A tryptophan stands on one helix of the target, a putative acetyltransferase from Bacillota, among alanine, leucine and tyrosine neighbours. Around it, the site extends to an acidic loop near the N-terminus and to several strands bearing aromatic side chains. The binder set against this surface is a minibinder of 70 residues. All structures and outcomes described here are predictions, and none rests on a binding measurement.

The target sequence is: MLELRKITEENFHECLALDSGLDQKEFVDSVTYSLAEAWLYGDNFQPRAIYQDSQLVGFASFYVGEEHYQIINFLIDKEFHGQGVGIKAAQLCIHYLKNQYGATQISNPVHQNHQLAKYFWKKLGFQESSVIEEDYIFMRLNI

The starting binder is: DEDFSAEEYLMNLSPEALERIVKFLEDNGMNRLIEELLKAAETGEVTEDIRVMAEGLHALAKRGPRRLRQ

Backbone model:
Amino acid sequence: MLELRKITEENFHECLALDSGLDQKEFVDSVTYSLAEAWLYGDNFQPRAIYQDSQLVGFASFYVGEEHYQIINFLIDKEFHGQGVGIKAAQLCIHYLKNQYGATQISNPVHQNHQLAKYFWKKLGFQESSVIEEDYIFMRLNI
Amino acid sequence: DEDFSAEEYLMNLSPEALERIVKFLEDNGMNRLIEELLKAAETGEVTEDIRVMAEGLHALAKRGPRRLRQ
Repeated sequence: MLELRKITEENFHECLALDSGLDQKEFVDSVTYSLAEAWLYGDNFQPRAIYQDSQLVGFASFYVGEEHYQIINFLIDKEFHGQGVGIKAAQLCIHYLKNQYGATQISNPVHQNHQLAKYFWKKLGFQESSVIEEDYIFMRLNI
Repeated sequence: DEDFSAEEYLMNLSPEALERIVKFLEDNGMNRLIEELLKAAETGEVTEDIRVMAEGLHALAKRGPRRLRQ
């Protein structure tokens, strides 16, 4: 079963070692960048490790503001690509925001040149919006 | 970044940034990282964990905070 866990002293190093793969590194924020956001702006940023049972498989960071919910970073380690883990983990992230915060809309900033990510999030029901900031398109899901 | 020095970066952290980072670490029970961070900020003695932290903070400073749109 997939679950979200807090970043701890015990899993910190493993999270830093997560590798999204060479073809995605240019477009996917590093775990350390997302942690730095949480360190400096922590009230709103929620970094989480993604586990399949006892196995670390990925990382997600959420932004939780006043009526604004985002999956602001999402990556699955390359060793788990092609196994359906990515879709299930994304569904877990969507359910987390819905169940924990009652989110009715979720945003996901995706680099405009990252075609694989656009396709991935579209399969989950996200649609491109007209909002673009610094080469990132905000994709949105209404639930 | 060829010229980035974690030691120099950490010794030059603003008091406000340092307080925010320590608060996050406290709230998440990361007491060893607090001790290591404070030592690095005072002396420039940098552990591997704190070096990675400094690299992340540097990357955030270069790019700027994300724009959060409605």

At the outset, Ile21 and Phe24 of the binder's second helix and Met53 and Leu57 of its fourth gather around that tryptophan, Trp39. The binder's loop at Met30 lies along target Ile7 to Glu9, and its arginine-rich tail reaches several of the target's acidic residues. Each candidate carries substitutions in the binder and is compared with the incumbent, the best design so far.

As a variant of the starting design, Arg66Ser with Arg67Phe is predicted to be about equally effective. In the tail, position 66 gives up salt bridges to target Asp29 and Glu37 but hydrogen-bonds to Glu37 as serine. Position 67 leaves target Glu133 and Glu134 for Phe45 and Tyr63. Aromatic packing may compensate for the lost charge pairs, but the incumbent stays.

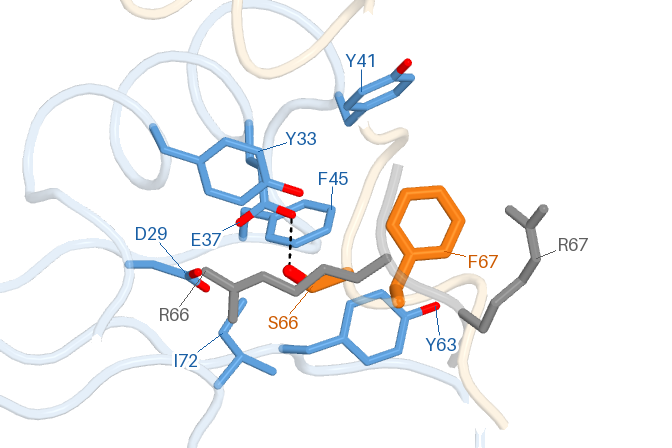
Arg66Ser and Arg67Phe near target Asp29, Glu37, Phe45 and Tyr63, with old side chains gray, new ones orange and target residues blue. Each close-up shows one of several predicted models, with close polar atoms joined by dashes; the description keeps to bonds found in a majority of the models.

Asn31Met with Arg69Lys brings no appreciable change in predicted binding. Met31, in the third helix, gains a backbone hydrogen bond to target Glu9. Lys69 rests against target His68, abandoning the arginine's contact with Val131 and its salt bridge to Glu133. That bridge therefore seems dispensable, and neither substitution is kept.

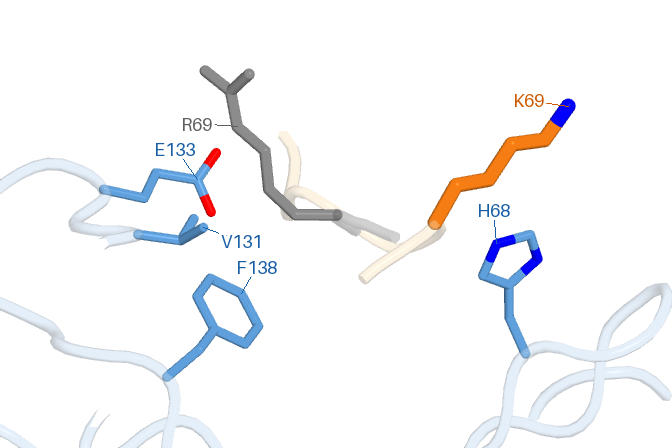
Arg69Lys with target His68, Val131 and Glu133.

Against the target, the Met53Glu and Leu68Glu candidate is modelled on par with the incumbent. Glu53 still lies against target Trp39 and also reaches Leu35. Glu68 leaves target Tyr63 for a salt bridge with Arg140, hydrogen bonds to Ser107 and Gln70, and packing against Val131 and Phe138. The cost of stripping water from the new charges may offset these gains. The incumbent remains.

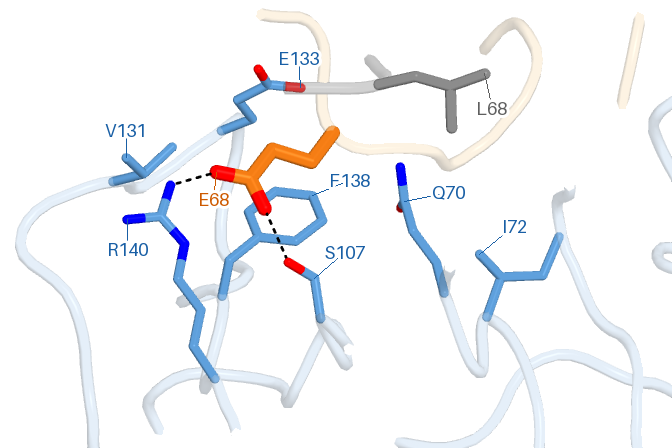
Leu68Glu with target Gln70, Ser107, Phe138 and Arg140.

According to the prediction, Met53Phe with Ala59Leu makes the binder far worse at holding the target. Within the fourth helix, Phe53 keeps the contact with target Trp39, and Leu59 settles against Tyr33, which alanine only grazed. However, binder Leu57 loses Trp39 and binder Arg63 loses Tyr33. The bulkier side chains may be crowding out their neighbours.

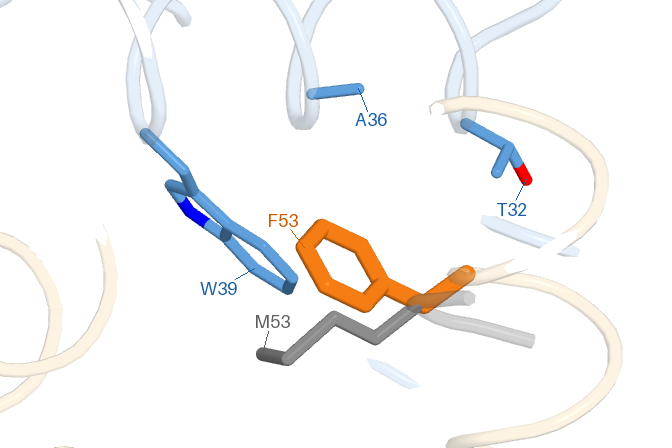
Met53Phe with target Thr32, Ala36 and Trp39.

With Phe24Leu and Gln70Met, the computed comparison falls heavily in the incumbent's favour. Phe24 spans target Ala38, Trp39 and Pro47, whereas leucine reaches Trp39 and Leu40, both of which binder Ile21 now loses. At the tail's end, Met70 adds target Tyr63 but forfeits a backbone hydrogen bond to Arg140. A flat ring may seat the second helix better than a branched chain, although the substitutions cannot be separated.

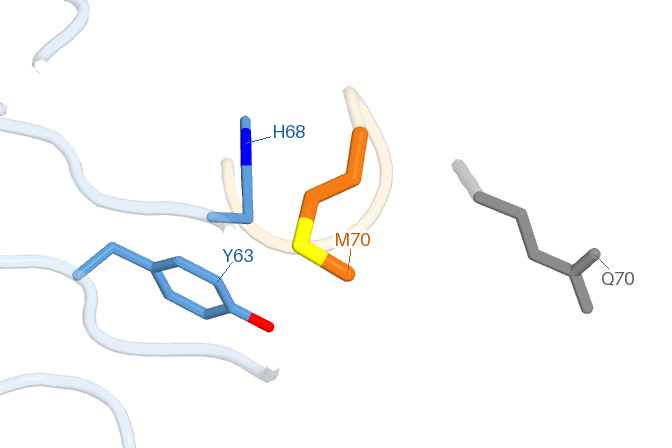
Gln70Met with target Tyr63 and His68, the old binder laid onto the new pose.

As a variant of the incumbent, Asp49Glu with Ala59Val is a weaker predicted binder. Asp49, in the fourth helix, leans on target Phe12 and hydrogen-bonds to His13, while glutamate hardly reaches either. Val59 gains packing against target Tyr33. The charge at position 49 is unchanged, which suggests that side-chain length matters there.

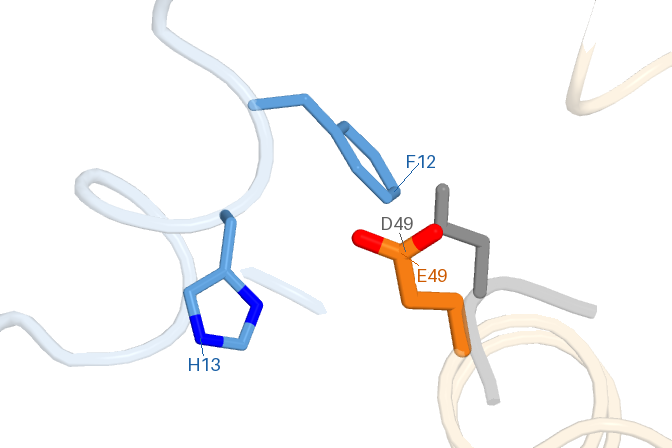
Asp49Glu with target Phe12 and His13.

Ile21Val, Met53Leu, Gly56Ala and Gly64Trp together give a much worse binder in the model. No reliable pose emerges, so only the former contacts can be described. Ile21 and Met53 both touched target Trp39, Gly56 lay near Thr32 and Ala36, and the backbone of Gly64 bonded to Tyr33. A tryptophan could disrupt a loop shaped around glycine, but the blame cannot be assigned.

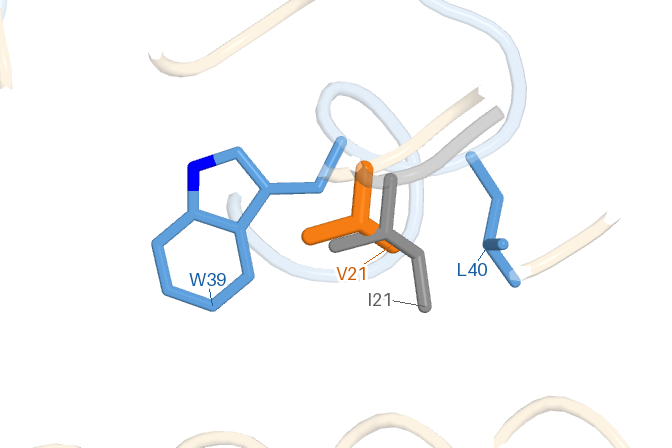
Ile21Val with target Trp39 and Leu40.

Against the target, the Met30Phe and Arg67Ala candidate is predicted to outperform the incumbent. Phe30 retains the loop's contacts with target Ile7, Thr8 and Glu9 and adds Phe12. Ala67 exchanges the salt bridges to Glu133 and Glu134 for packing against target Phe45, Tyr63 and Ile72. Elsewhere, binder Leu60 gains target Leu40 and Tyr41. Broader nonpolar contact is a plausible explanation, and both substitutions enter the new incumbent.

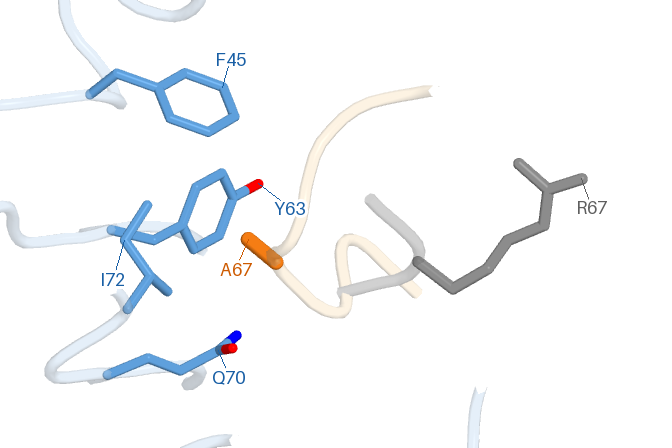
Arg67Ala with target Phe45, Tyr63 and Ile72, the old binder laid onto the new pose.

According to the prediction, Arg32Ser, Met53Asn, Arg63Ile and Arg66Lys leave the binder far less able to hold the target. The complex cannot be modelled with confidence. In the incumbent, Arg32 bonds through its backbone to target Glu9, and Arg63 only skirts Tyr33 and Glu134. Arg66 now pairs with target Asp29 and lies against Ile72, Pro109 and Tyr136. Disturbing this arrangement, or putting a short polar asparagine beside Trp39, could each be costly.

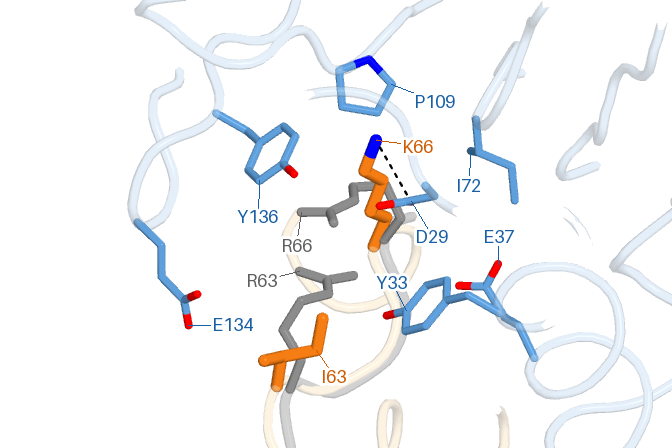
Arg66Lys and Arg63Ile with target Asp29, Tyr33, Ile72 and Tyr136.

For Leu57Val with Arg66Ala, the computed result is a large step down. Valine, shorter and less suited to a helix, touches target Leu40 instead of Ala36 and Trp39. Ala66 keeps only a backbone hydrogen bond to target Glu37, and its neighbours in the tail loosen too. Serine was tolerated at position 66 earlier, so either Val57 carries much of the loss or the arginine matters more in the rearranged tail.

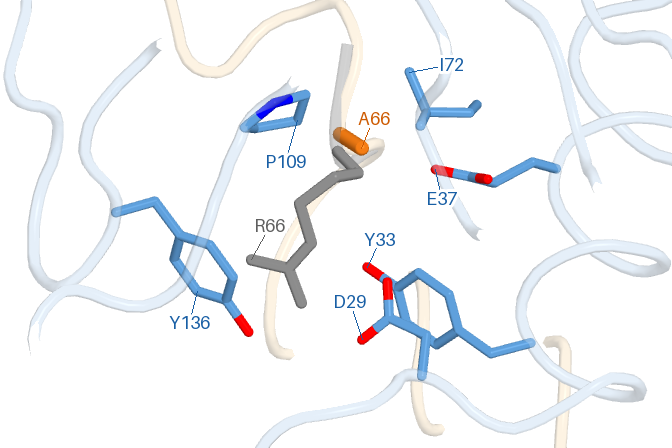
Arg66Ala with target Asp29, Glu37, Ile72, Pro109 and Tyr136.

As a variant of the incumbent, Arg20Lys, Arg32Asn, Leu57His and Gln70Arg make a much weaker predicted binder. Lys20 loses the hydrogen bond to the backbone of target Leu40, while Asn32 preserves the link to Glu9 and Arg70 gains a backbone bond to target His68. His57, like valine before it, shifts from target Ala36 and Trp39 to Leu40. The repetition suggests that leucine fits this hydrophobic spot particularly well.

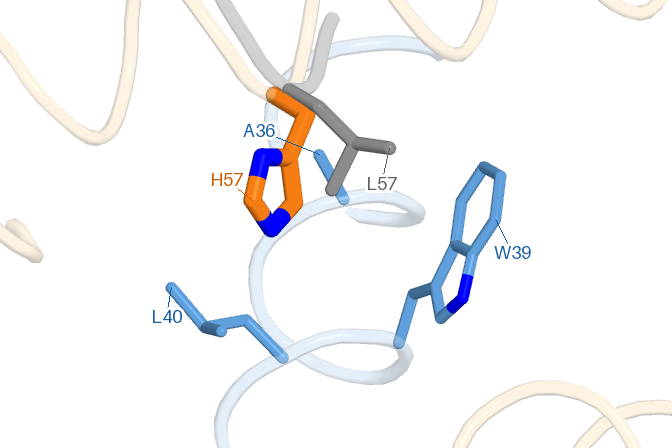
Leu57His with target Ala36, Trp39 and Leu40.

Asn28Gln, Asp49Thr, Leu60Trp and Arg66Met produce a worse binder in the model. Position 28 remains marginal, and Thr49 keeps its packing but loses the hydrogen bond to target His13. Trp60 gains a hydrogen bond to target Glu37 yet no longer touches Ala36. Met66 loses the salt bridge to Asp29 and drifts toward Glu133 and Glu134. The one new bond apparently cannot repay these losses.

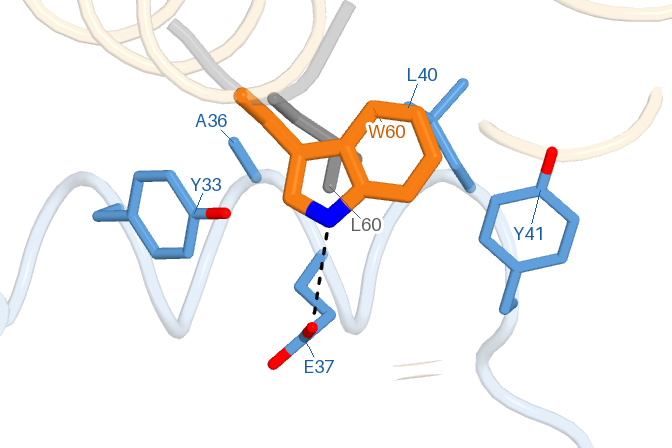
Leu60Trp with target Tyr33, Ala36, Glu37, Leu40 and Tyr41.

Against the target, the Asn28Asp and Val52Leu candidate is predicted to fall short of the incumbent. Asp28, in the second helix, only brushes target Ile7. Leu52, in the fourth, retains target Leu16 but replaces packing against Thr32 with a backbone hydrogen bond, while binder Arg66 loses target Ile72. These modest shifts do not clearly explain the decline.

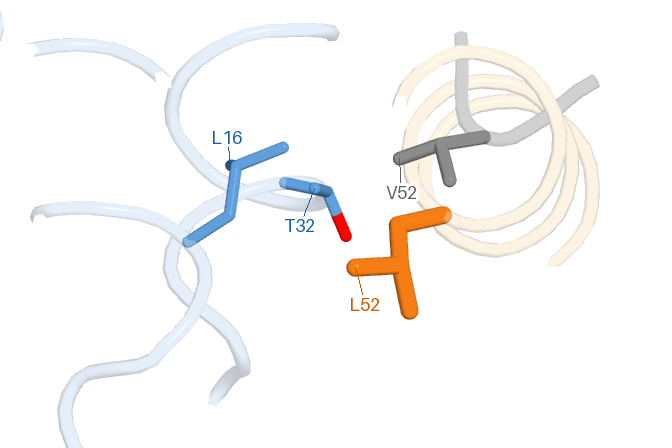
Val52Leu with target Leu16 and Thr32.

According to the prediction, Phe30Lys, Leu60Ile, Ala67His and Gln70Leu weaken the binder's hold. Lys30 hydrogen-bonds to the backbone of target Ile7 but loses Phe12, and Ile60 loses Leu40. His67 retains target Ile72 without Phe45 or Tyr63, and Leu70 finds no lasting partner. The candidate thus surrenders much of the nonpolar packing that arrived with the incumbent, which probably accounts for the result.

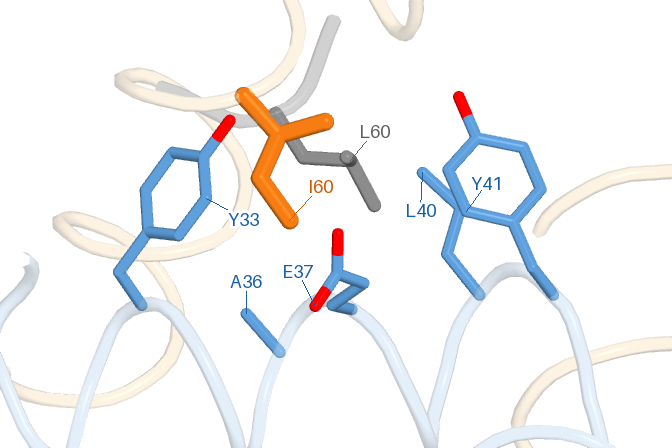
Leu60Ile with target Tyr33, Ala36, Glu37, Leu40 and Tyr41.

With Arg20Lys, Ala67Gly, Leu68Phe and Gln70Leu, the computed comparison favours the incumbent. Lys20 again lacks the bond to target Leu40. Gly67 scarcely touches target Phe45 and Tyr63, and Phe68 moves onto them, giving up leucine's contacts with Val131, Glu133 and Phe138 and its backbone bond to target Gln70. Leu70 reaches target His68 and Phe138. The aromatic patch stays covered, but perhaps by a more flexible, less well anchored tail.

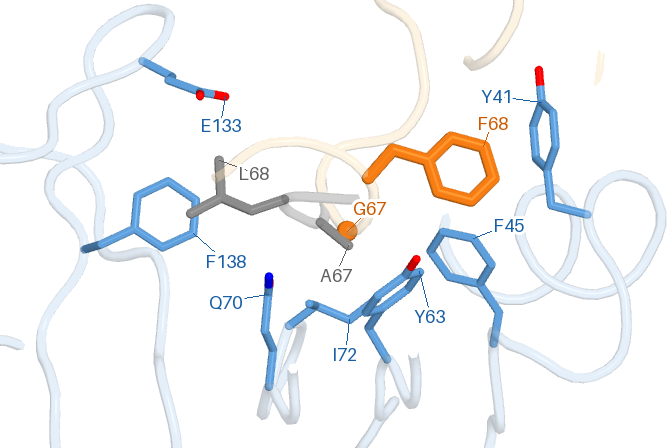
Leu68Phe and Ala67Gly with target Phe45, Tyr63, Gln70 and Phe138.

As a variant of the incumbent, Phe24Tyr, Asn31Glu, Leu33His and Glu42Lys make a stronger predicted binder. Tyr24 preserves the ring's contact with target Ala38 and Trp39, and Lys42 stays clear of the target. His33 packs against target Glu9, giving up leucine's backbone bond there and its contact with Phe12. Meanwhile, binder Glu31 and Gly29 both gain backbone hydrogen bonds to Glu9. A better seated loop may be responsible, though no substitution is isolated, and all four are carried forward.

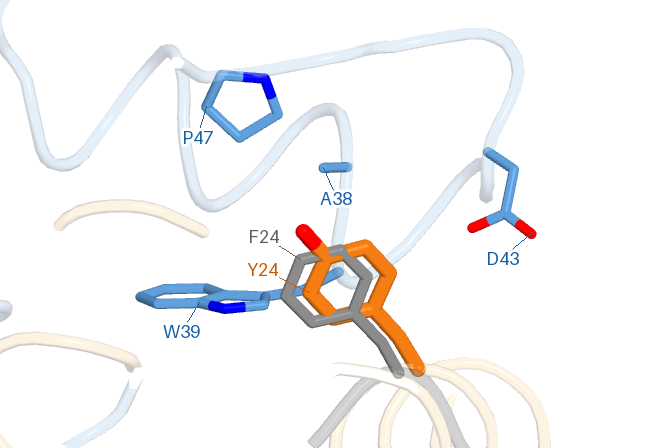
Phe24Tyr with target Ala38, Trp39, Asp43 and Pro47.

Tyr24Leu with Met53Lys gives a far worse predicted binder. There is no trustworthy pose. Both original side chains lay against target Trp39, so the candidate removes a ring from one side of it and introduces a positive charge on another. The result agrees with the earlier loss involving leucine at position 24, although lysine may contribute.

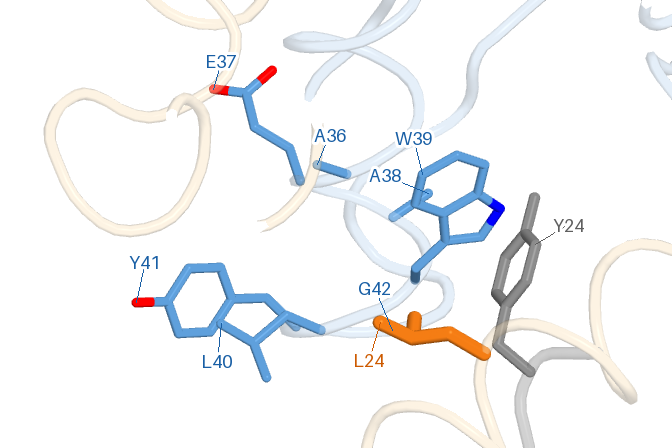
Tyr24Leu with target Ala38, Trp39 and Leu40, the variant laid onto the earlier design's pose.

Against the target, the Gly56Ala and Ala59Glu candidate is modelled as better than the incumbent. Ala56 closes onto target Thr32, and Glu59 lies against Tyr33. Binder Leu25 and Phe30 gain target Trp39 as Leu57 loses it, and His33 takes over target Phe12 from Phe30. Alanine may fill a small gap and steady the helix, so its earlier appearance in a losing candidate probably reflects the accompanying changes. Both substitutions are kept.

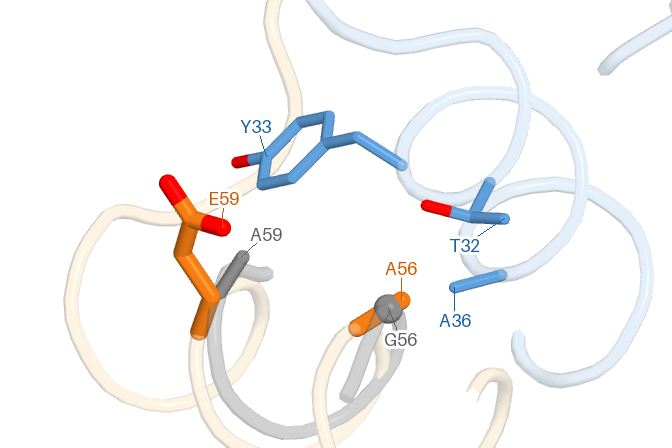
Gly56Ala and Ala59Glu with target Thr32, Tyr33 and Ala36.

According to the prediction, Tyr24Ile, Asn28Ile, Gly29Tyr and Glu31Lys make the binder much worse at holding the target. No dependable complex is obtained. The candidate removes the ring beside target Trp39, alters the peripheral position 28, and replaces two residues whose backbones bond to target Glu9. Losing the ring or distorting the glycine-containing loop could explain the result.

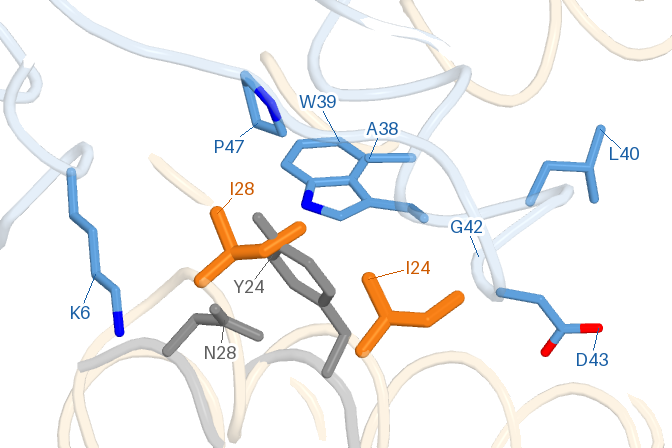
Tyr24Ile and Asn28Ile with target Lys6, Ala38 and Trp39.

The best design overall therefore combines Phe24Tyr, Met30Phe, Asn31Glu, Leu33His, Glu42Lys, Gly56Ala, Ala59Glu and Arg67Ala. It is predicted to bind far better than the starting design, with a confidently modelled interface.

Its sequence is: DEDFSAEEYLMNLSPEALERIVKYLEDNGFERHIEELLKAAKTGEVTEDIRVMAEALHELAKRGPRALRQ

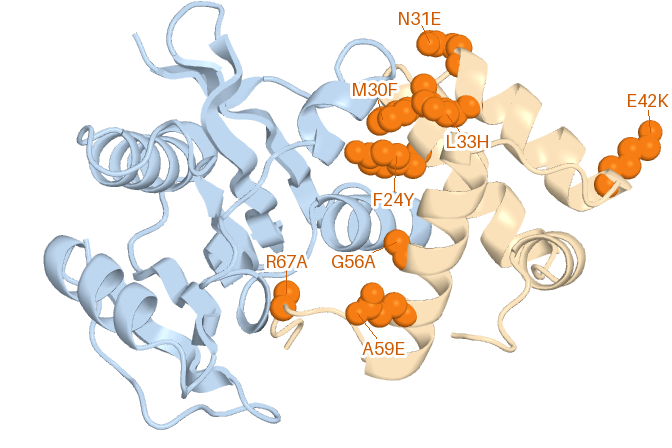
The final complex, with the target pale blue, the binder pale orange and side chains that differ from the start as orange spheres.

The predictions favour a binder that surrounds target Trp39 and its helix with closely fitted, largely nonpolar side chains. This means an aromatic ring at binder position 24, methionine at 53, and leucines at 57 and 60, supported by Ile21 and Leu25. Along the same target helix, a small alanine at 56 suits Thr32, and glutamate at 59 suits Tyr33. At the target's N-terminal end, the preferred arrangement is phenylalanine at 30, a loop whose backbone bonds to Glu9, and a short aspartate at 49 for His13. Binder Arg20 supplies a bond to the backbone of target Leu40. In the tail, the predictions favour Ala67 against target Phe45, Tyr63 and Ile72, with Arg66 paired to target Asp29, whereas salt bridges to Glu133 and Glu134 appear expendable.

The changes to avoid are branched aliphatic residues at 24, replacements for the leucines at 57 and 60 or for Asp49, and bulky residues in place of the loop glycines at 29 and 64. Position 53 also warrants caution, since only glutamate appeared there without a predicted loss. Because every candidate combines substitutions, these preferences are inferences, and they are firmest where the same pattern recurs.